The site on this target, a tetratricopeptide repeat protein from Enterobacteriaceae, posed a problem of mixed chemistry. Its largely helical surface set alanines, threonines and a leucine among glutamines and charges of both signs, so a binder had to cover nonpolar patches without stranding the polar groups beside them. The binder was a 123-residue nanobody. All structures and changes in binding described here were computed, and none was measured in the lab.

Target sequence: VRFPNSLDEVQMLQSLGDSAFARYLLGCFWYSKRRYDEAVSCWRETLEKSPDYAPAHRLLGVYSWNKQQDATQALAYLQSAVALEPDNARFLFELDFFQKLLARPVHERLTTLVERKAVVLKRDDLTAELLSLWNASGHYADAAAILDTRVF

Starting nanobody: QVQLQESGGGLVQAGGSLRLSCTASGRTFIINTMGWFRQAPGKDREFVAAITWADGRTDNAGSVKGRFTISRDNAKNTVYLQMNSLKPEDTAVYYCAASEIIGSRRLSQYPYWGQGTQVTVSS

In silico complex, binder last:
């Protein structure tokens, strides 16, 4: 989206009012334009209006890593998003992916995934990660039990 | 599982000070926020103060703003509540609490609790 098209889109997003959703979308727009200060400001406003708006927690985590290289803050926000929407398999996948990227201990990753095992099993990619972690830590019976119940 | 242990409560005269401590153990890597709640006799448990573990940002209830300061020691997995200019209405059982969620004052968003420590402020 370029500046001329960006102005029209900004005006439309601003016309959606001051809801948490409208502020969230405006932040996403600014982020796509590499206007990071504006994006973060919008997401902070989202959280002022709705402190438990999980997508904003997720995007502040993404920003923290991609633009600030702040691993601690990124993990905190992603974990907060998962805690706010514990049934969201995409958020859980992103959290584990980021923990893996940052070489977090196997036992921490396992604890996180096992605690939400029902959510993990909704996605093949998360199930594969859980199996990999169980095998790496010697929990072969746990891994085998899942393989016995799945079609391969 | 997270375990929380409070200490530092006691009896103090109005105008005095106390420092409460709360140490976390167990799965401490999941903690994003630690906080203090209090429950006076016959009243509901209420928010006092919280600190975000990663960046140290603090949030204080209006009734204690300027008098209470929450702080942390990451190396010891410990948070502190410095309570100055204590008043008889500060008399309560003080509870340490922990959450995986950033920036909440809501009691329902804190799944981990200590057993509480009594603070009594005499006139």
């Amino acid at each position: 989206v370029r500046f001329p098209n960006s102005l029209d889109e900004v005006q439309m997003l601003q016309s959606l009012g001051d809801s948490a959703f409208a502020r969230y979308l405006l932040g996403c727009f600014w982020y796509s334009k590499r206007r990071y200060d504006e994006a973060v400001s919008c997401w902070r406003e989202t959280l002022e209006k709705s402190p438990d708006y999980a997508p904003a927690h997720r995007l502040l985590g993404v920003y923290s890593w991609n633009k600030q290289q702040d691993a601690t803050q990124a993990l905190a926000y992603l974990q907060s998003a998962v805690a706010l929407e514990p049934d969201n398999a995409r958020f859980l996948f992103e959290l584990d992916f980021f923990q893996k990227l940052l070489a977090r201990p196997v036992h921490e990753r396992l604890t996180t995934l096992v605690e939400r095992k029902a959510v993990v099993l909704k996605r093949d990619d998360l199930t594969a990660e859980l199996l990999s972690l169980w095998n790496a830590s010697g929990h072969y019976a746990d891994a085998a039990a899942i393989l016995d119940t799945r079609v391969f | 599982q997270v375990q929380l242990q409070e200490s530092g409560g006691g009896l103090v005269q109005a105008g005095g000070s106390l420092r409460l401590s709360c140490t976390a153990s167990g799965r401490t890597f999941i903690i994003n926020t630690m906080g203090w709640f209090r429950q006076a006799p016959g009243k509901d448990r209420e928010f006092v103060a919280a600190i975000t573990w990663a960046d140290g940002r603090t949030d204080n209830a209006g009734s204690v703003k300027g008098r209470f300061t929450i702080s942390r020691d990451n190396a010891k997995n410990t948070v502190y509540l410095q309570m100055n200019s204590l008043k008889p209405e500060d008399t309560a059982v003080y509870y340490c609490a922990a959450s995986e969620i950033i920036g909440s004052r809501r009691l329902s968003q804190y799944p981990y609790w200590g057993q509480g420590t009594q603070v009594t402020v005499s006139s």

Residues are numbered sequentially along each chain, not by an antibody convention.

## Round 1: I31→K

When I31→K was modeled in CDR1, the stability of the complex was essentially unaffected. The isoleucine had only grazed target Q79, and the lysine found no steady partner. Nearby, the hydrogen bond to Q79 passed from the backbone of binder I30 to binder N32. Position 31 seemed peripheral enough to accept a charge, but the starting design remained the running best.

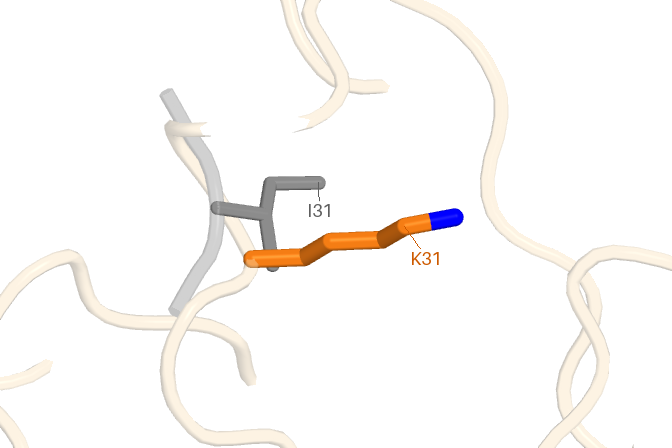
Binder I31→K, with the old side chain in gray and the new one in orange; target residues, blue in these close-ups, are too distant to appear here. These views use one predicted model apiece and draw its polar contacts as dashes; some don't hold up in repeat predictions, and the text doesn't count them.

## Round 2: N32→G, L107→A, Q109→R

Relative to the running best, the variant with N32→G, L107→A and Q109→R was predicted to bind about the same. In CDR1, glycine gave up the asparagine's packing on target A76 and its hydrogen bond to that residue's backbone. In CDR3, position 107 had no steady contact either way, while R109 turned a glancing approach to target D52 into a salt bridge.

Elsewhere, binder A54 and E100 settled against target Q73 and Q79 respectively, and binder F29 lost its packing on target E108. Gains and losses may have cancelled, and the mutations were not kept.

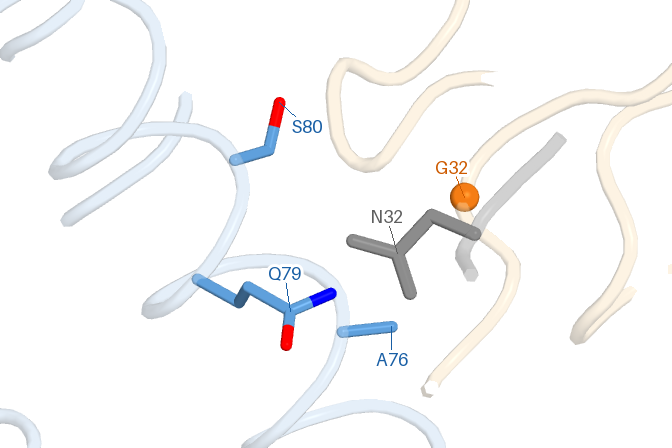
Binder N32→G beside target A76, Q79 and S80.

## Round 3: I30→N, A54→N, R106→I

Against the target, the I30→N, A54→N, R106→I variant was predicted to perform worse than the running best. N30 lay against target Q79 in place of the earlier backbone hydrogen bond, and position 54 in CDR2 remained a marginal contact. In CDR3, isoleucine could not replace the salt bridge from R106 to target D52. That lost charge pair was the likeliest cost, though it was not tested alone.

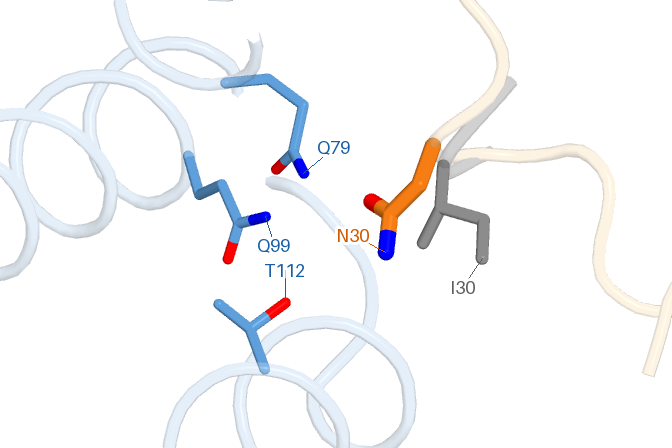
Binder I30→N with target Q79, Q99 and T112.

## Round 4: R27→F, T58→K, E100→Q

The binder with R27→F, T58→K and E100→Q was predicted to outbind the running best, and all three mutations were carried forward. Binder E100 in CDR3 had been in an awkward spot, paired with target R116 but close to the like charge of target E115. Glutamine kept a hydrogen bond to R116 and removed the repulsion, a plausible source of the gain that could not be separated from the other changes.

F27 gave up the arginine's salt bridge to E115 and only brushed target T111, while position 58 made no steady contact before or after. Binder Q109 gained a hydrogen bond to target D52, and N32 replaced the I30 backbone as the partner of target Q79.

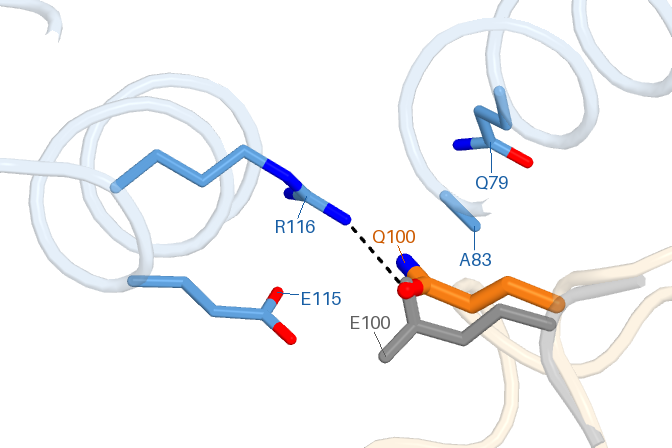
Binder E100→Q among target Q79, A83, E115 and R116.

## Round 5: F29→Q, Q109→R

When F29→Q was modeled with Q109→R, the complex was destabilized, and the pair was dropped. The ring of F29 in CDR1 had rested on target E108 and T111, whereas glutamine only skimmed Q79 and E108. R109 upgraded a hydrogen bond with target D52 to a salt bridge. Since that arginine had appeared in round 2 without a net penalty, suspicion fell on the missing ring, which could cover a threonine methyl and the aliphatic stem of a glutamate.

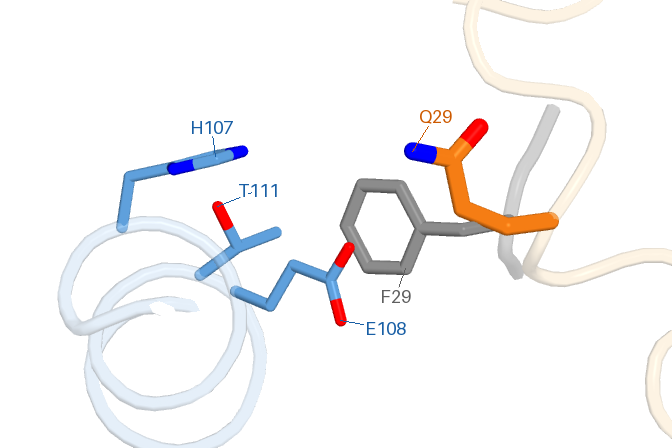
Binder F29→Q near target H107, E108 and T111.

## Round 6: F27→W, R57→K, I101→V

Compared with the running best, the variant combining F27→W, R57→K and I101→V was predicted to bind worse. The larger W27 packed on target T111, and K57 in CDR2 no longer sat close to the like charge of target R44, both apparently helpful changes. V101 in CDR3 still covered target A83 and L84, though with one carbon fewer. However, the hydrogen bonds from binder N32 to target Q79 and from binder Q109 to target D52 disappeared. Thinner packing or a small shift in pose may have outweighed the local gains.

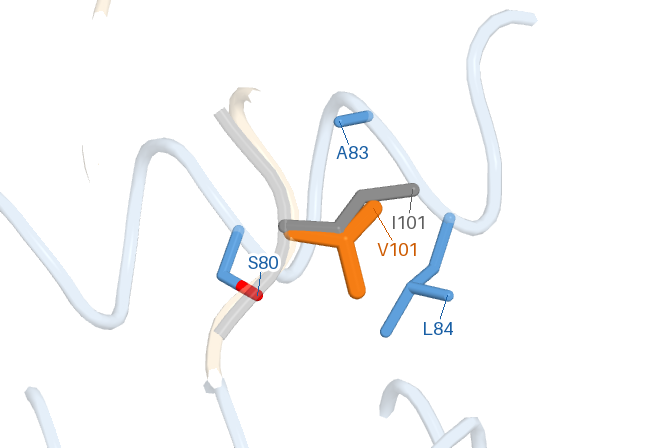
Binder I101→V against target S80, A83 and L84.

## Round 7: F29→Y, N32→P

The F29→Y, N32→P variant performed far worse than the running best in the prediction. Tyrosine added only a hydroxyl, yet the packing on target E108 and T111 gave way to faint contact with Q79 and E108. Proline still lay on target A76 but could not reproduce the asparagine's hydrogen bonds, and its ring would restrict the CDR1 backbone. Binder I30 and W53 now leaned on target T72, and the I30 backbone bonded to Q79 again. The loop seemed to have been reseated, and either mutation could have been responsible.

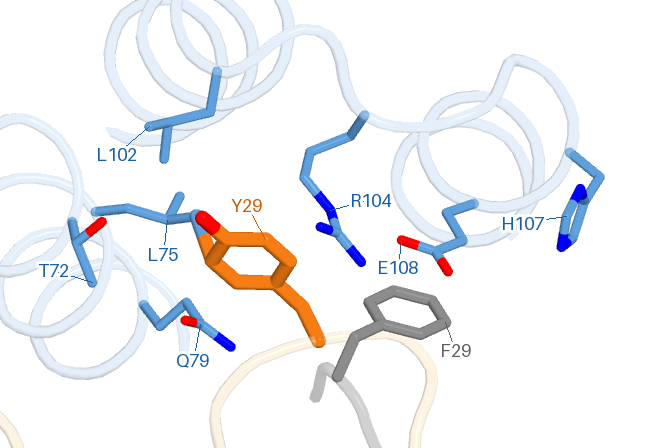
Binder F29→Y with target T72, L75, Q79, L102, R104, H107 and E108.

## Round 8: F29→L, I101→F

The binder with F29→L and I101→F was predicted to underperform the running best by a wide margin. It could not be placed reliably on the target, so there were no new contacts to read. Both mutations kept hydrophobic character but altered established packing, at target E108 and T111 for position 29 and at A83 and L84 for position 101. Shape evidently mattered at one or both.

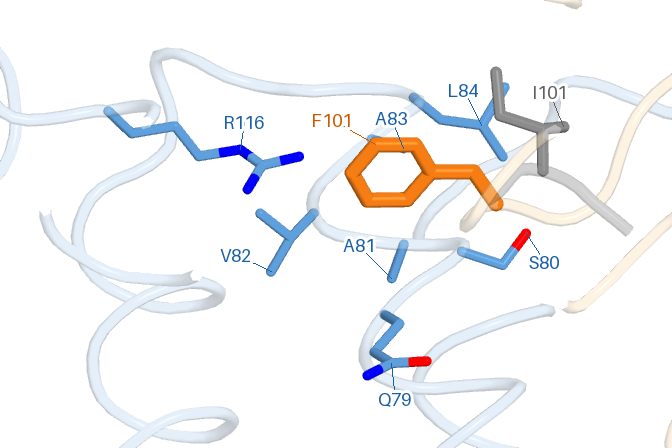
Binder I101→F, laid onto the earlier design's pose, with target Q79 through L84 and R116.

## Round 9: D55→S, R106→S

When D55→S and R106→S were modeled together, the complex was severely destabilized and its geometry became uncertain. D55 in CDR2 had made only slight contact with target Q73, whereas R106 had supplied the salt bridge to target D52. Serine was too short and lacked the charge to stand in for it. As in round 3, losing this arginine was the more obvious explanation.

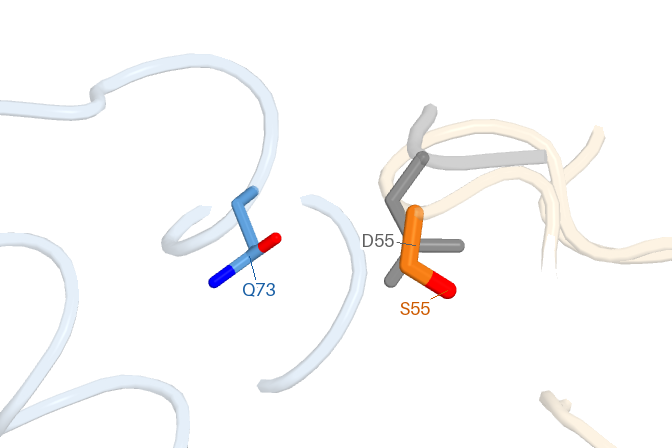
Binder D55→S, laid onto the earlier design's pose, beside target Q73.

## Round 10: F29→D, I101→M, R106→K

Relative to the running best, the variant with F29→D, I101→M and R106→K was predicted to bind far worse, and no dependable pose emerged. Aspartate put a negative charge where the ring had lain against target E108. Methionine replaced the branched side chain on target A83 and L84 with a flexible one, and lysine kept the charge that had paired with target D52 but not the arginine's reach. With all three disturbed, this said little about whether lysine alone would serve.

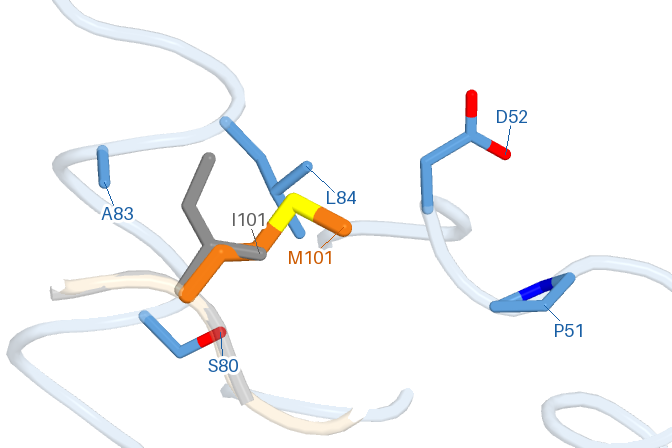
Binder I101→M with target P51, D52, S80, A83 and L84.

## Round 11: I30→L

Against the target, the I30→L variant was predicted to perform better than the running best, and it took over that role. I30 in CDR1 had no steady contact at this stage, while leucine packed on target T111 alongside binder F29. The two side chains are isomers, so moving the branch one carbon outward presumably let the same nonpolar bulk reach the threonine. Here the gain could be assigned to a single mutation.

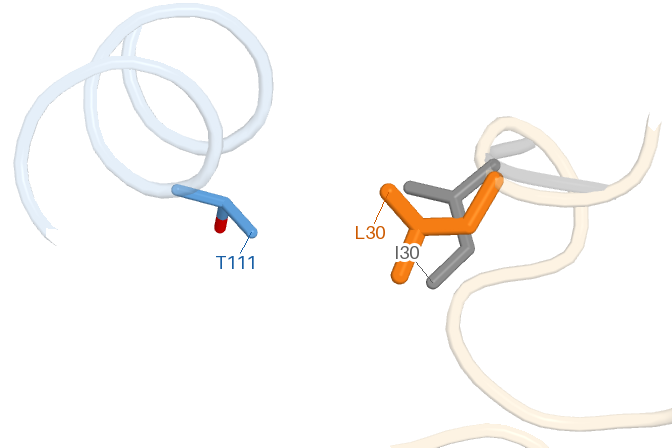
Binder I30→L beside target T111.

## Round 12: S108→E

The binder with S108→E was predicted to match the running best, and the mutation was not retained. Neither serine nor glutamate at this CDR3 position engaged the target steadily, so the added charge probably just faced solvent.

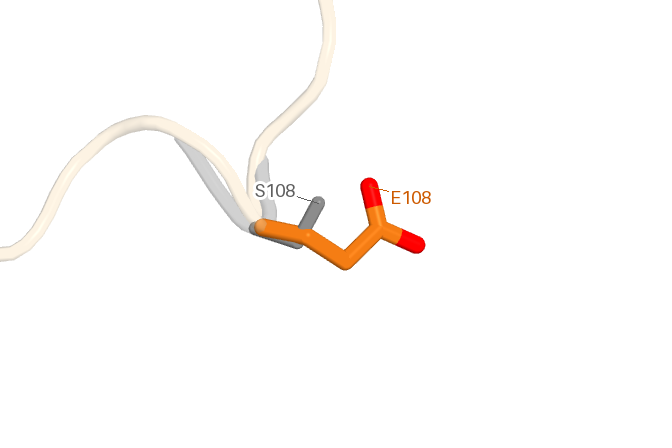
Binder S108→E, with no target residue near enough to be drawn.

## Round 13: R57→G, G103→P

With R57→G and G103→P, the modeled complex was greatly destabilized and lacked a trustworthy pose. Binder R57 had packed on target R44 despite their like charges, as arginines can, and glycine removed that surface. G103 had only grazed target P51, but it directly followed binder I101 and I102, the latter lying on target A76, Y77 and S80. Proline may have forced this stretch of CDR3 out of shape, though the two effects could not be untangled.

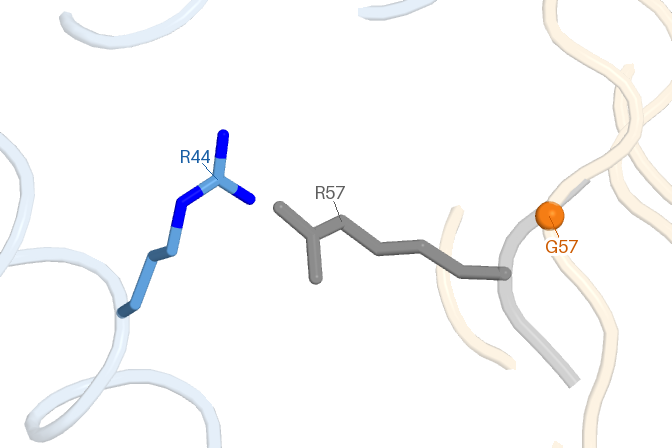
Binder R57→G next to target R44.

## Round 14: D55→E, R57→S, G103→L

Next to the running best, the variant with D55→E, R57→S and G103→L had weaker predicted binding. The longer E55 reached target Q73, packing and hydrogen bonding where aspartate had hardly made contact. But S57 lost the packing on target R44, and L103 added bulk without finding a partner. As in rounds 6 and 13, replacing binder R57 accompanied a decline, which cautioned against treating its like-charge contact as a simple defect.

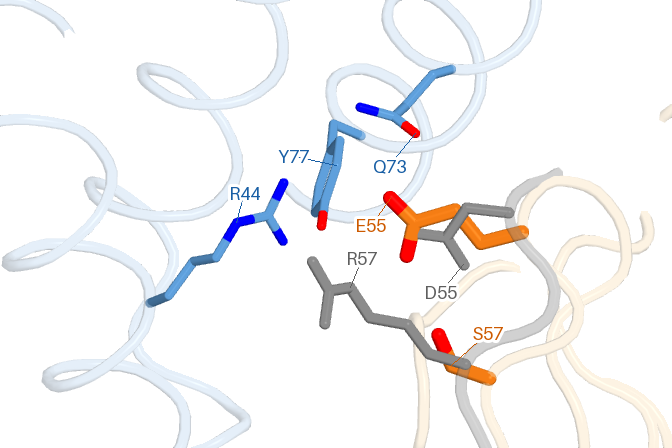
Binder D55→E and R57→S with target R44, Q73 and Y77.

## Round 15: F27→E, W53→L

In the prediction, the F27→E, W53→L variant performed better than the running best, and both mutations were carried forward. F27 had by then been packing on target T111, and glutamate traded that for a hydrogen bond to target H107, whose imidazole is a natural partner for a carboxylate. Neither residue at position 53 in CDR2 made steady contact, but neighboring A54 now packed on target T72, and the backbone of binder F29 bonded to target Q79. The new polar contact, the smaller side chain at 53, or both may have seated the loops better.

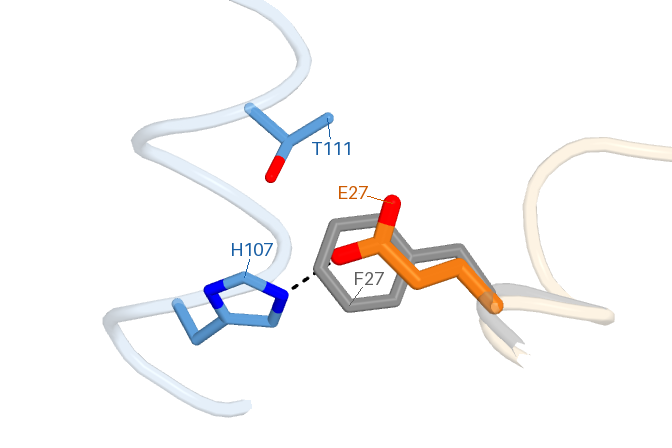
Binder F27→E with target H107 and T111.

## Round 16: N32→G

The binder with N32→G alone was predicted to be on par with the running best, which stayed unchanged. Glycine lost the packing on target A76 and the hydrogen bonds to A76 and Q79. Meanwhile, the backbone of binder L30 bonded to Q79 and binder Q100 packed against it. Together with round 2, this suggested that the well-connected asparagine was dispensable when other residues could compensate.

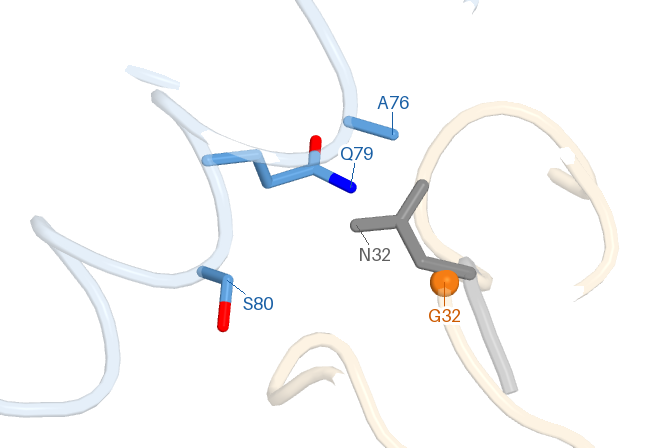
Binder N32→G near target A76, Q79 and S80.

## Round 17: L30→F, N32→S, D55→E

When L30→F, N32→S and D55→E were modeled, the complex was destabilized, and the set was dropped. E55 looked well placed, with a salt bridge to target R44, packing on Q73 and a hydrogen bond to Y77. In CDR1, however, F30 lost the leucine's packing on target T111, S32 only brushed A76 and Q79, and the backbone bond from binder F29 to Q79 vanished. Given rounds 11 and 16, losing the leucine was the more likely cost.

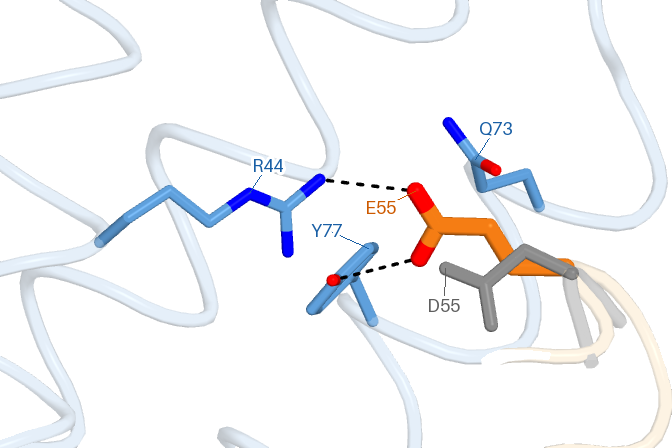
Binder D55→E among target R44, Q73 and Y77.

## The final design

The best design overall came from round 15 and carried R27→E, I30→L, W53→L, T58→K and E100→Q. It was predicted to bind far better than the start, with a confidently modeled interface.

Final sequence: QVQLQESGGGLVQAGGSLRLSCTASGETFLINTMGWFRQAPGKDREFVAAITLADGRKDNAGSVKGRFTISRDNAKNTVYLQMNSLKPEDTAVYYCAASQIIGSRRLSQYPYWGQGTQVTVSS

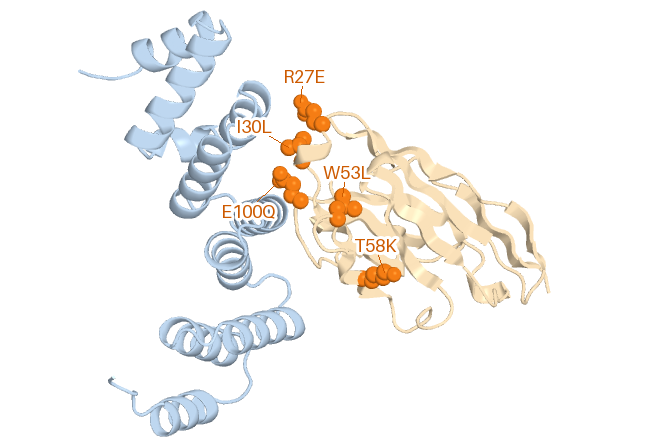
The whole final complex, with the target in pale blue, the binder in pale orange and the side chains that differ from the start as orange spheres.

## What this target wants

The predictions favored nonpolar side chains of particular shapes: binder F29 on target E108 and T111, L30 on T111, and I101 on A83 and L84. Binder I102 covered target A76, Y77 and S80, with a backbone hydrogen bond to S80, but was never varied. Only the leucine's benefit was isolated, although every variant that changed F29 or I101 fared worse.

Around this packing, the favored polar residues were arginine at binder 106 and glutamine at 109 for target D52, glutamate at 27 for target H107, and neutral glutamine at 100 near target E115. Target Q79 took hydrogen bonds from varying parts of CDR1. Binder positions 31 and 108 tolerated a charge, and 32 tolerated glycine.

On evidence from combined mutations, the predictions argued against reshaping binder F29 or I101, replacing R57 or R106, and putting proline at 32 or bulk in place of G103. Extra polar contacts, such as those of binder E55 or R109, did not make up for losses elsewhere in the modeled interface.